User: What chemical problem does this site on the LpdD-like chaperone-like domain-containing protein from Candidatus Schekmanbacteria pose? The binder is a 65-residue minibinder.

Target: MSLELKIGKGKCQIYVEAHSYSDGLSILLHGGDKSHIGAVAISIPRQSLKEKRVTSCSTSILTITGHKDDIIAREMSETVCRSIKKTIVVVAGVHINRASSEDIKNVMRNCRKASKKLIELFNV

Starting binder: RVYDPTPEERRRFRRSVRLARRVLERYAKTDPEARELAERLANGEFVGFDDEDDSEVYPYRLELR

This is the structural model for those sequences.
Amino acid sequence: MSLELKIGKGKCQIYVEAHSYSDGLSILLHGGDKSHIGAVAISIPRQSLKEKRVTSCSTSILTITGHKDDIIAREMSETVCRSIKKTIVVVAGVHINRASSEDIKNVMRNCRKASKKLIELFNV
Amino acid sequence: RVYDPTPEERRRFRRSVRLARRVLERYAKTDPEARELAERLANGEFVGFDDEDDSEVYPYRLELR
Repeated sequence: MSLELKIGKGKCQIYVEAHSYSDGLSILLHGGDKSHIGAVAISIPRQSLKEKRVTSCSTSILTITGHKDDIIAREMSETVCRSIKKTIVVVAGVHINRASSEDIKNVMRNCRKASKKLIELFNV
Repeated sequence: RVYDPTPEERRRFRRSVRLARRVLERYAKTDPEARELAERLANGEFVGFDDEDDSEVYPYRLELR
């Protein structure tokens, strides 16, 4: 199953392309001023080491130095993985020229909205 | 401390790498950073985290061969 999401407005708008497969979800997260990729995050679900009935995850990250795409890739990957209990792949690239702190906050909020939407569409 | 993934977790990781590579290849023609990520991904240059303990590093690197 495939879906596309558009979250937010203006320069902080993000786009999510998601493809489900038998044991996971592959996600392309992009937005901003140019087509570019800055990070990959992979989360594998596992039983929590602290609580036996809780799903936790192990996340592997690869990032380009000087980019903050790893922050959004990791947050989305871990959040969705813990909730839908499946393997999550996020390829992320959100670039805004001369981004202000408010621009960064808006992108982060939009990414959290996207994560919530993905969980709603694939968990239920 | 190093988490030792199960065989199933290793298989899921390897598949995930292939899926990520496919997405990166869509960008690699025009984006030098996507091309760098694709190369480093093939070499297993990941940093691993556990959401219960951020200081842990999981050894997925050895499973990409």

Advisor: The binder must cover hydrophobic strands and pair with an exposed backbone edge, amid charges of both signs. Every structure and outcome here is computed, not measured. Swapped residues are the binder's; the partners they touch are the target's.

User: Arg12 forms a salt bridge with Asp23, and Leu41 packs against Val40. Is R12Y+L41F likely to reinforce the interaction?

Advisor: No, likely greatly undermined. No credible bound structure emerges, so contacts cannot explain it. The starting design remains the incumbent, the best so far.

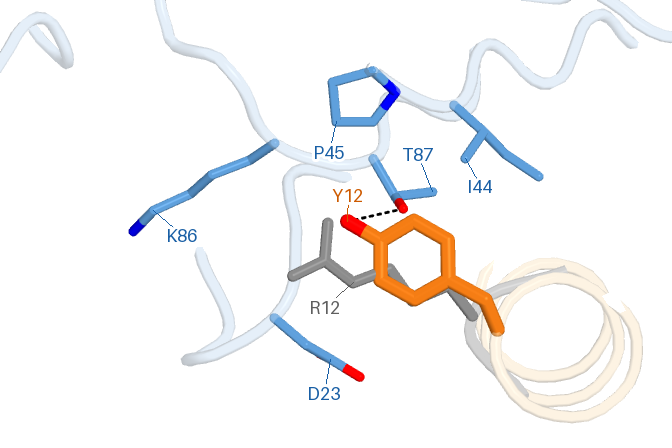
R12Y near target Asp23 and Ile44, with the old side chain gray, the new orange and target residues blue. Only one of the repeated predictions is pictured each time, with dashes for its possible hydrogen bonds; a bond that most other predictions lack is treated as absent in the text.

User: Val17 grazes Ile42, while Asp51 hydrogen-bonds to Ser56 and Cys57 and pairs with Arg82. Is V17I+D51R favourable?

Advisor: No, it is predicted to be unfavourable. Ile17 still only grazes. Arg51 keeps a backbone bond to Cys57 but puts positive charge beside Arg82, probably turning attraction into repulsion.

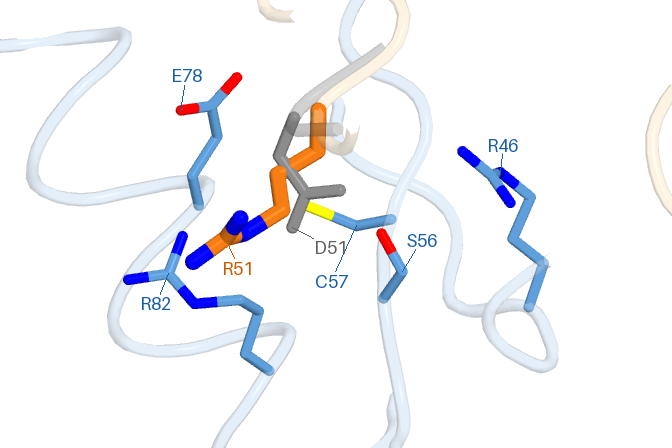
D51R near target Cys57 and Arg82.

User: Tyr27 rests on Leu28 and Ile37, Leu41 on Val40, and Asp51 pairs with Arg82. Would Y27W+L41Y+D51E hurt the grip?

Advisor: Yes, predicted binding weakens sharply, with no reliable placement. All three side chains grow, so crowding is plausible, but none can be singled out.

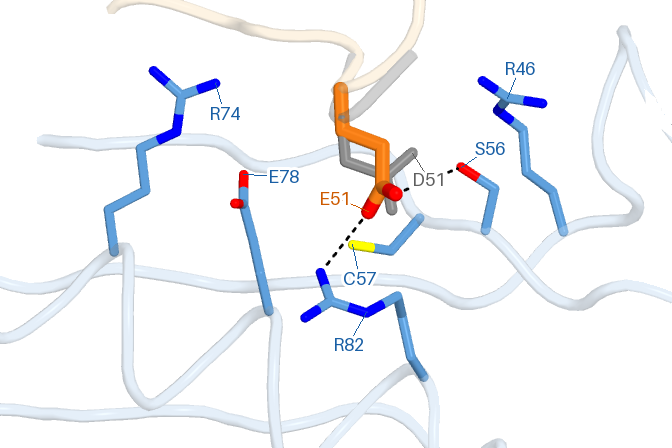
D51E near target Ser56, Cys57 and Arg82.

User: Leu19 touches Tyr21, and Arg40 touches Leu62 and hydrogen-bonds to Thr63's backbone. Explain what L19H+R40Q does.

Advisor: It enhances predicted binding and becomes the incumbent. His19 and Gln40 keep those contacts, while binder Arg12 and Arg15 gain packing on Asp23. That may help, though the contacts don't reveal which swap matters.

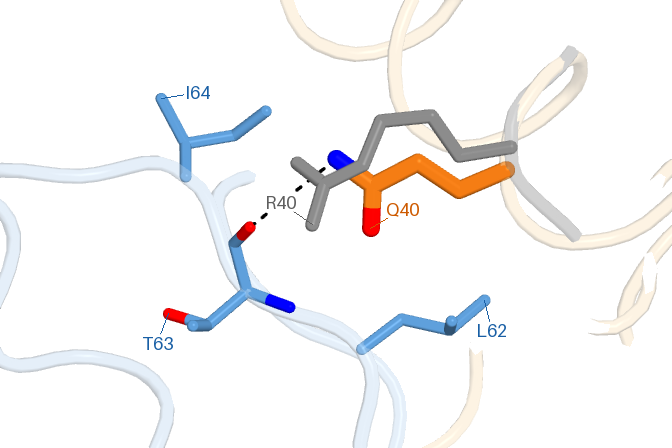
R40Q near target Leu62 and Thr63.

User: Arg12 pairs with Asp23, Asp50 with Arg46, and Leu37 nestles against Ile37 through Ala39 and Leu62 through Ile64. Does R12K+L37V+D50G make the association less stable?

Advisor: Yes, less stable in the model. Both salt bridges vanish, and Val37 reaches only Leu62 and Ile64. The shorter side chain probably underfills its hollow, though the losses can't be separated.

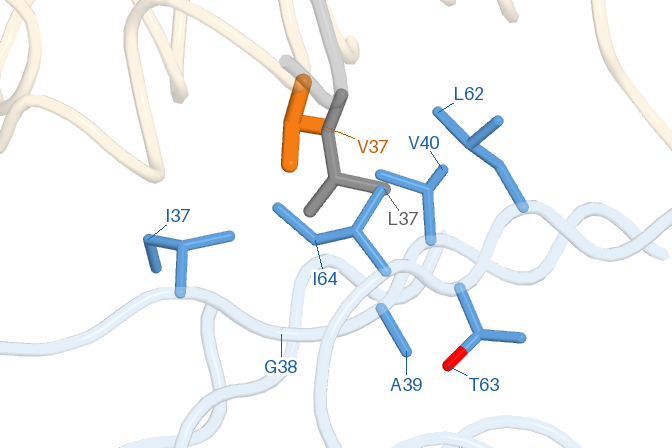
L37V near target Ile37, Leu62 and Ile64.

User: Ser16 touches Ile42, Glu33 hydrogen-bonds to His36 and His67, and Gly48 skims Thr59 and Ser60. What does S16G+E33D+G48T do to the complex's strength?

Advisor: It is predicted to strengthen it, making a new incumbent. Gly16 makes little contact, Asp33 keeps both histidine bonds, and Thr48 packs against and hydrogen-bonds to Ser60. Binder Arg12 trades its salt bridge for hydrogen bonds to Thr87 and Asp23's backbone. Threonine suits strands and may steady this one, but credit belongs to the trio.

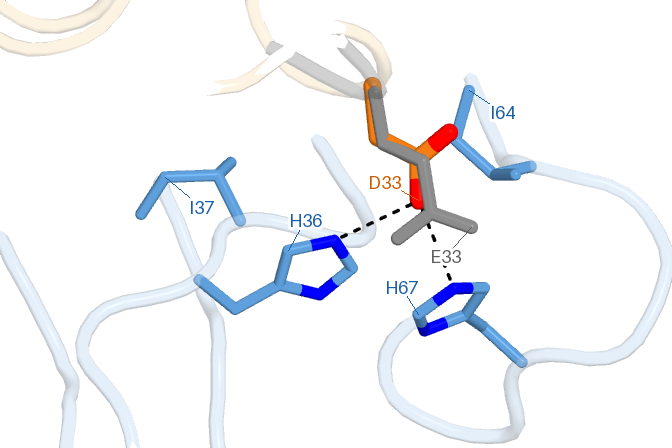
E33D near target His36 and His67.

User: Val23 touches Leu28 and Val91, Glu36 touches Ile64, and Phe46 covers Ile42 and Ser60 through Leu62. Is V23I+E36D+F46W likely to reinforce the interaction?

Advisor: No, likely left as is, so the incumbent stays. Asp36 keeps Ile64, Ile23 adds Ser26 and Trp46 adds Val40. Binder Gln40 and Leu41 lose their Thr63 and Leu62 contacts, respectively, perhaps offsetting the gains.

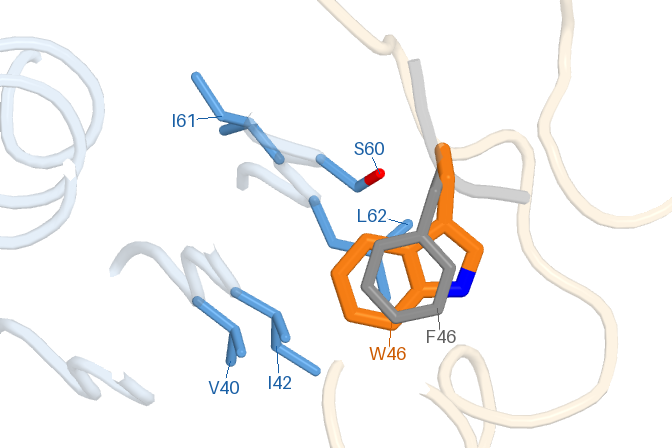
F46W near target Val40, Ile42 and Leu62.

User: Is V23I+F46W alone favourable, at those same hydrophobic patches?

Advisor: Neutral, by prediction. The same contacts come and go, suggesting that glutamate or aspartate serves equally at binder position 36.

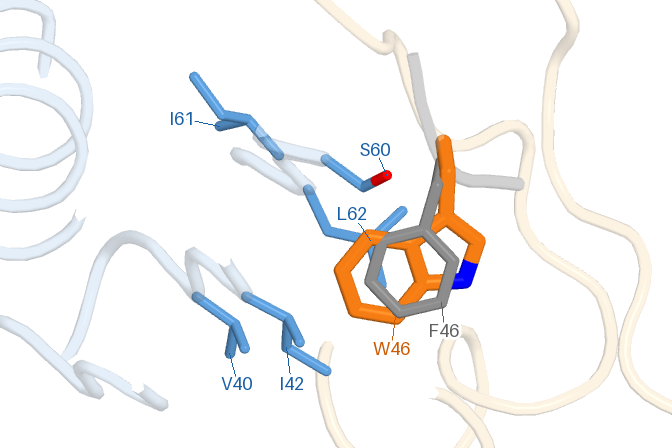
F46W near target Ser60, Ile61 and Leu62.

User: His19 touches Tyr21, and Leu41 now rests on Leu62. Would H19Y+L41K hurt the grip?

Advisor: Yes, predicted binding weakens greatly. Tyr19 adds Val89 packing and an Asp23 hydrogen bond, while binder Arg12 loses Asp23 and Thr87. Lys41 still touches Leu62, but charge may be costly in such greasy surroundings. Every trial replacing Leu41 has fared very poorly, though always alongside other swaps.

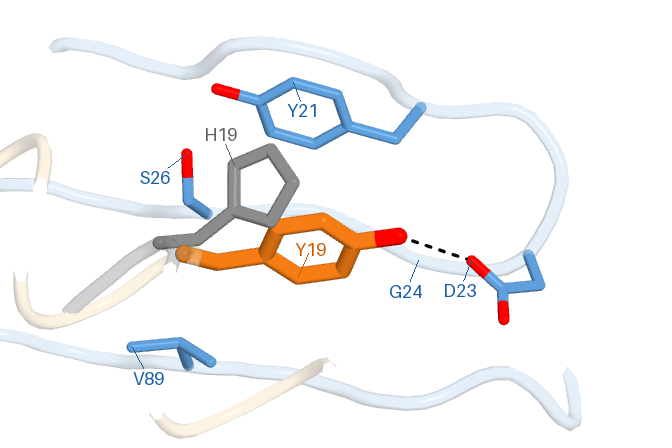
H19Y near target Tyr21, Asp23 and Val89.

User: Arg15 pairs with Asp23, Asp50 and Glu52 pair with Arg46, and Glu52 also holds the loop from Ser48 to Lys50. Explain what R15Y+D50E+E52Q does.

Advisor: It leaves predicted binding about unchanged and isn't kept. Tyr15 barely reaches the target and Gln52 has no lasting contact. Glu50 retains Arg46 and adds a Ser58 hydrogen bond, possibly compensating.

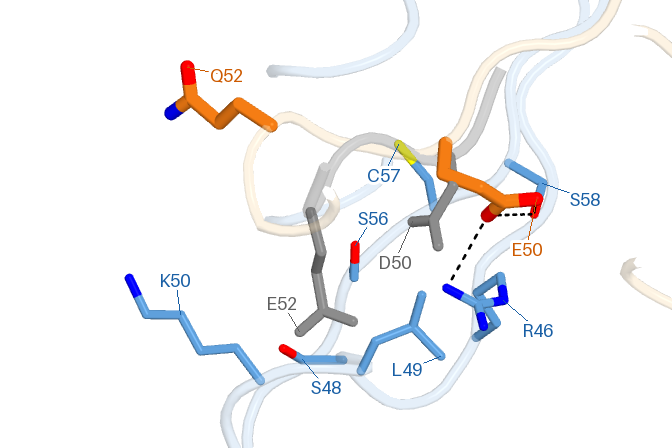
E52Q and D50E near target Arg46, Ser48 and Ser58.

User: Leu37 fills its hollow, Phe46 covers Ile42 and Ser60 through Leu62, and Thr48 bonds to Ser60. Does L37Y+F46Y+T48Q make the association less stable?

Advisor: Yes, computed stability falls. Tyr37 adds hydrogen bonds to the backbone of Gly38, Ala39 and Ile64, and Gln48 keeps Ser60, but Tyr46 loses Ile42 and Ile61. Burying polar groups at the expense of hydrophobic packing may be a poor trade.

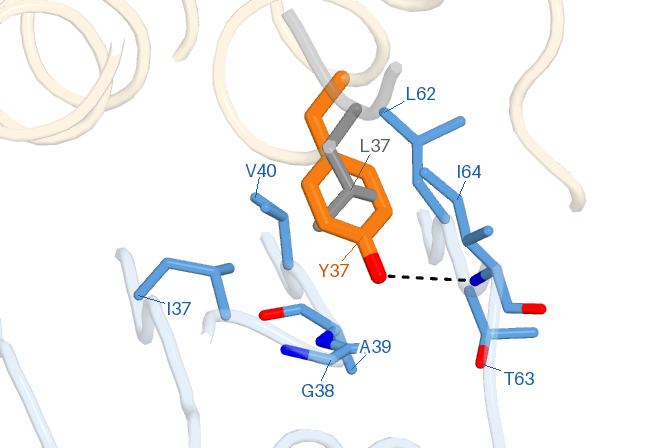
L37Y near target Gly38, Ala39 and Ile64.

User: Glu45 brushes Ile61 and Leu62, while Asp50 and Glu52 pair with Arg46. What does E45D+D50N+E52R do to the complex's strength?

Advisor: Nothing notable is predicted. Asp45 stays marginal, Asn50 hydrogen-bonds to Arg46 and Ser58, and Arg52 leaves the loop to lie near like-charged Arg82. Glu52 again appears dispensable despite its many contacts.

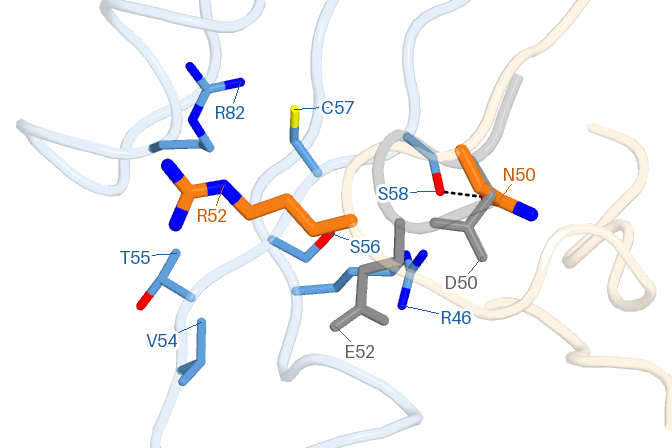
E52R and D50N near target Arg46, Ser58 and Arg82.

User: Val23 touches Leu28 and Val91, and Val47 pairs backbones with Ile61. Is V23I+V47R likely to reinforce the interaction?

Advisor: No, likely left as is. Ile23 and Arg47 keep those contacts, and backbone pairing presumably depends little on this side chain.

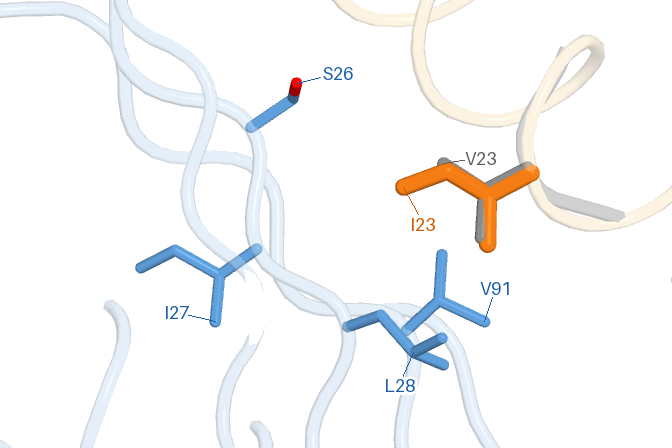
V23I near target Leu28 and Val91.

User: Arg15 touches Tyr21 and pairs with Asp23, and Ala20 skims Val40, Ile42, Val89 and Val91. Is R15E+A20E favourable?

Advisor: No, unfavourable in the prediction. Glu15 faces like-charged Asp23. Glu20 bonds to Ala41's backbone but presses a carboxylate against Val40, Ile42 and Val89. Repulsion and buried charge could both contribute.

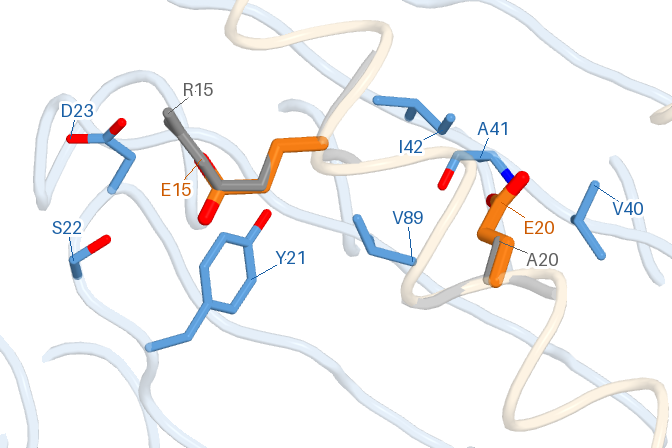
A20E and R15E near target Asp23, Val40, Ile42 and Val89.

User: Arg12 bonds to Asp23 and Thr87 and touches Ile44; Phe46 covers its patch around Ile42. Would R12Q+F46W hurt the grip?

Advisor: No, predicted binding holds steady. Gln12 keeps only Ile44. Trp46 again adds Val40 while binder Gln40 and Leu41 lose contacts, so the larger ring seems to bring no net gain.

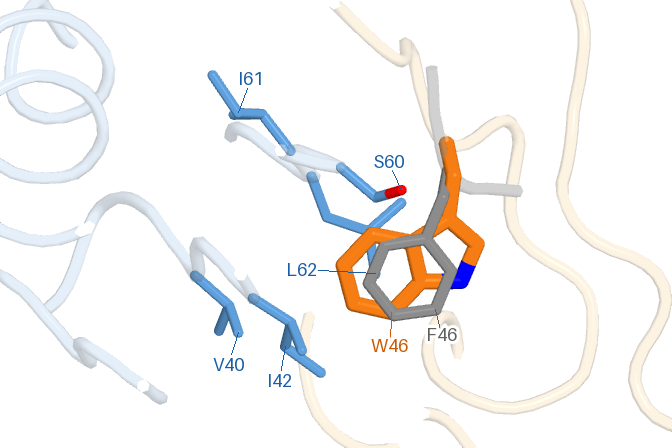
F46W near target Val40 and Ile42.

User: Explain what R12Q+V47R does, given Arg12's hydrogen bonds and Val47's pairing with Ile61.

Advisor: It leaves predicted binding essentially unchanged. Arg47 preserves the pairing and Gln12 again touches only Ile44, suggesting that Arg12's hydrogen bonds are expendable.

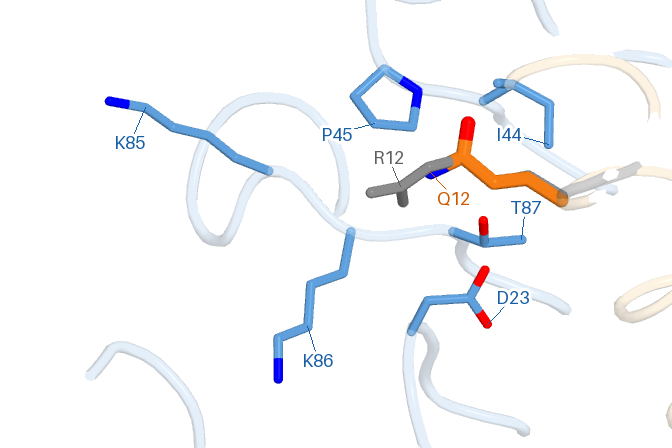
R12Q near target Asp23, Ile44 and Thr87.

User: Which design comes out best?

Advisor: The incumbent carrying S16G+L19H+E33D+R40Q+G48T, predicted to bind better than the start, with a confidently modelled interface.

Final binder: RVYDPTPEERRRFRRGVRHARRVLERYAKTDPDARELAEQLANGEFVTFDDEDDSEVYPYRLELR

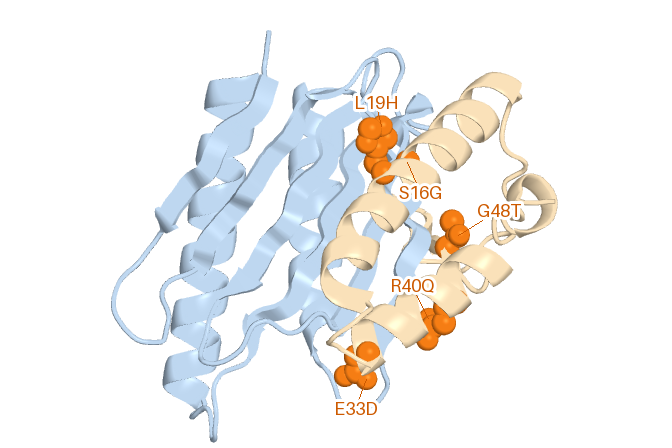
The final complex, with the target pale blue, the binder pale orange and side chains that differ from the start as orange spheres.

User: What does this target want from a binder?

Advisor: The predictions favour hydrophobic coverage of its strands by binder Phe13, Val23, Tyr27, Leu37, Leu41 and Phe46. Leucine looks safest at 37 and 41, while isoleucine at 23 and tryptophan at 46 are tolerated. Binder residues 47 and 49 should pair backbones with target Ile61 and Thr59, with Thr48 bonding to target Ser60. Binder Asp51 suits target Arg82, and Asp33 suits target His36 and His67. Binder His19 and Gln40 are favoured together, while positions 12, 47, 50 and 52 accept some variation.

Since the swaps came in groups, the cautions are inferences: avoid charge at binder positions 20 and 41, aromatic rings at 41, an acid at 15 and a base at 51. Extra contacts alone do not promise better predicted binding.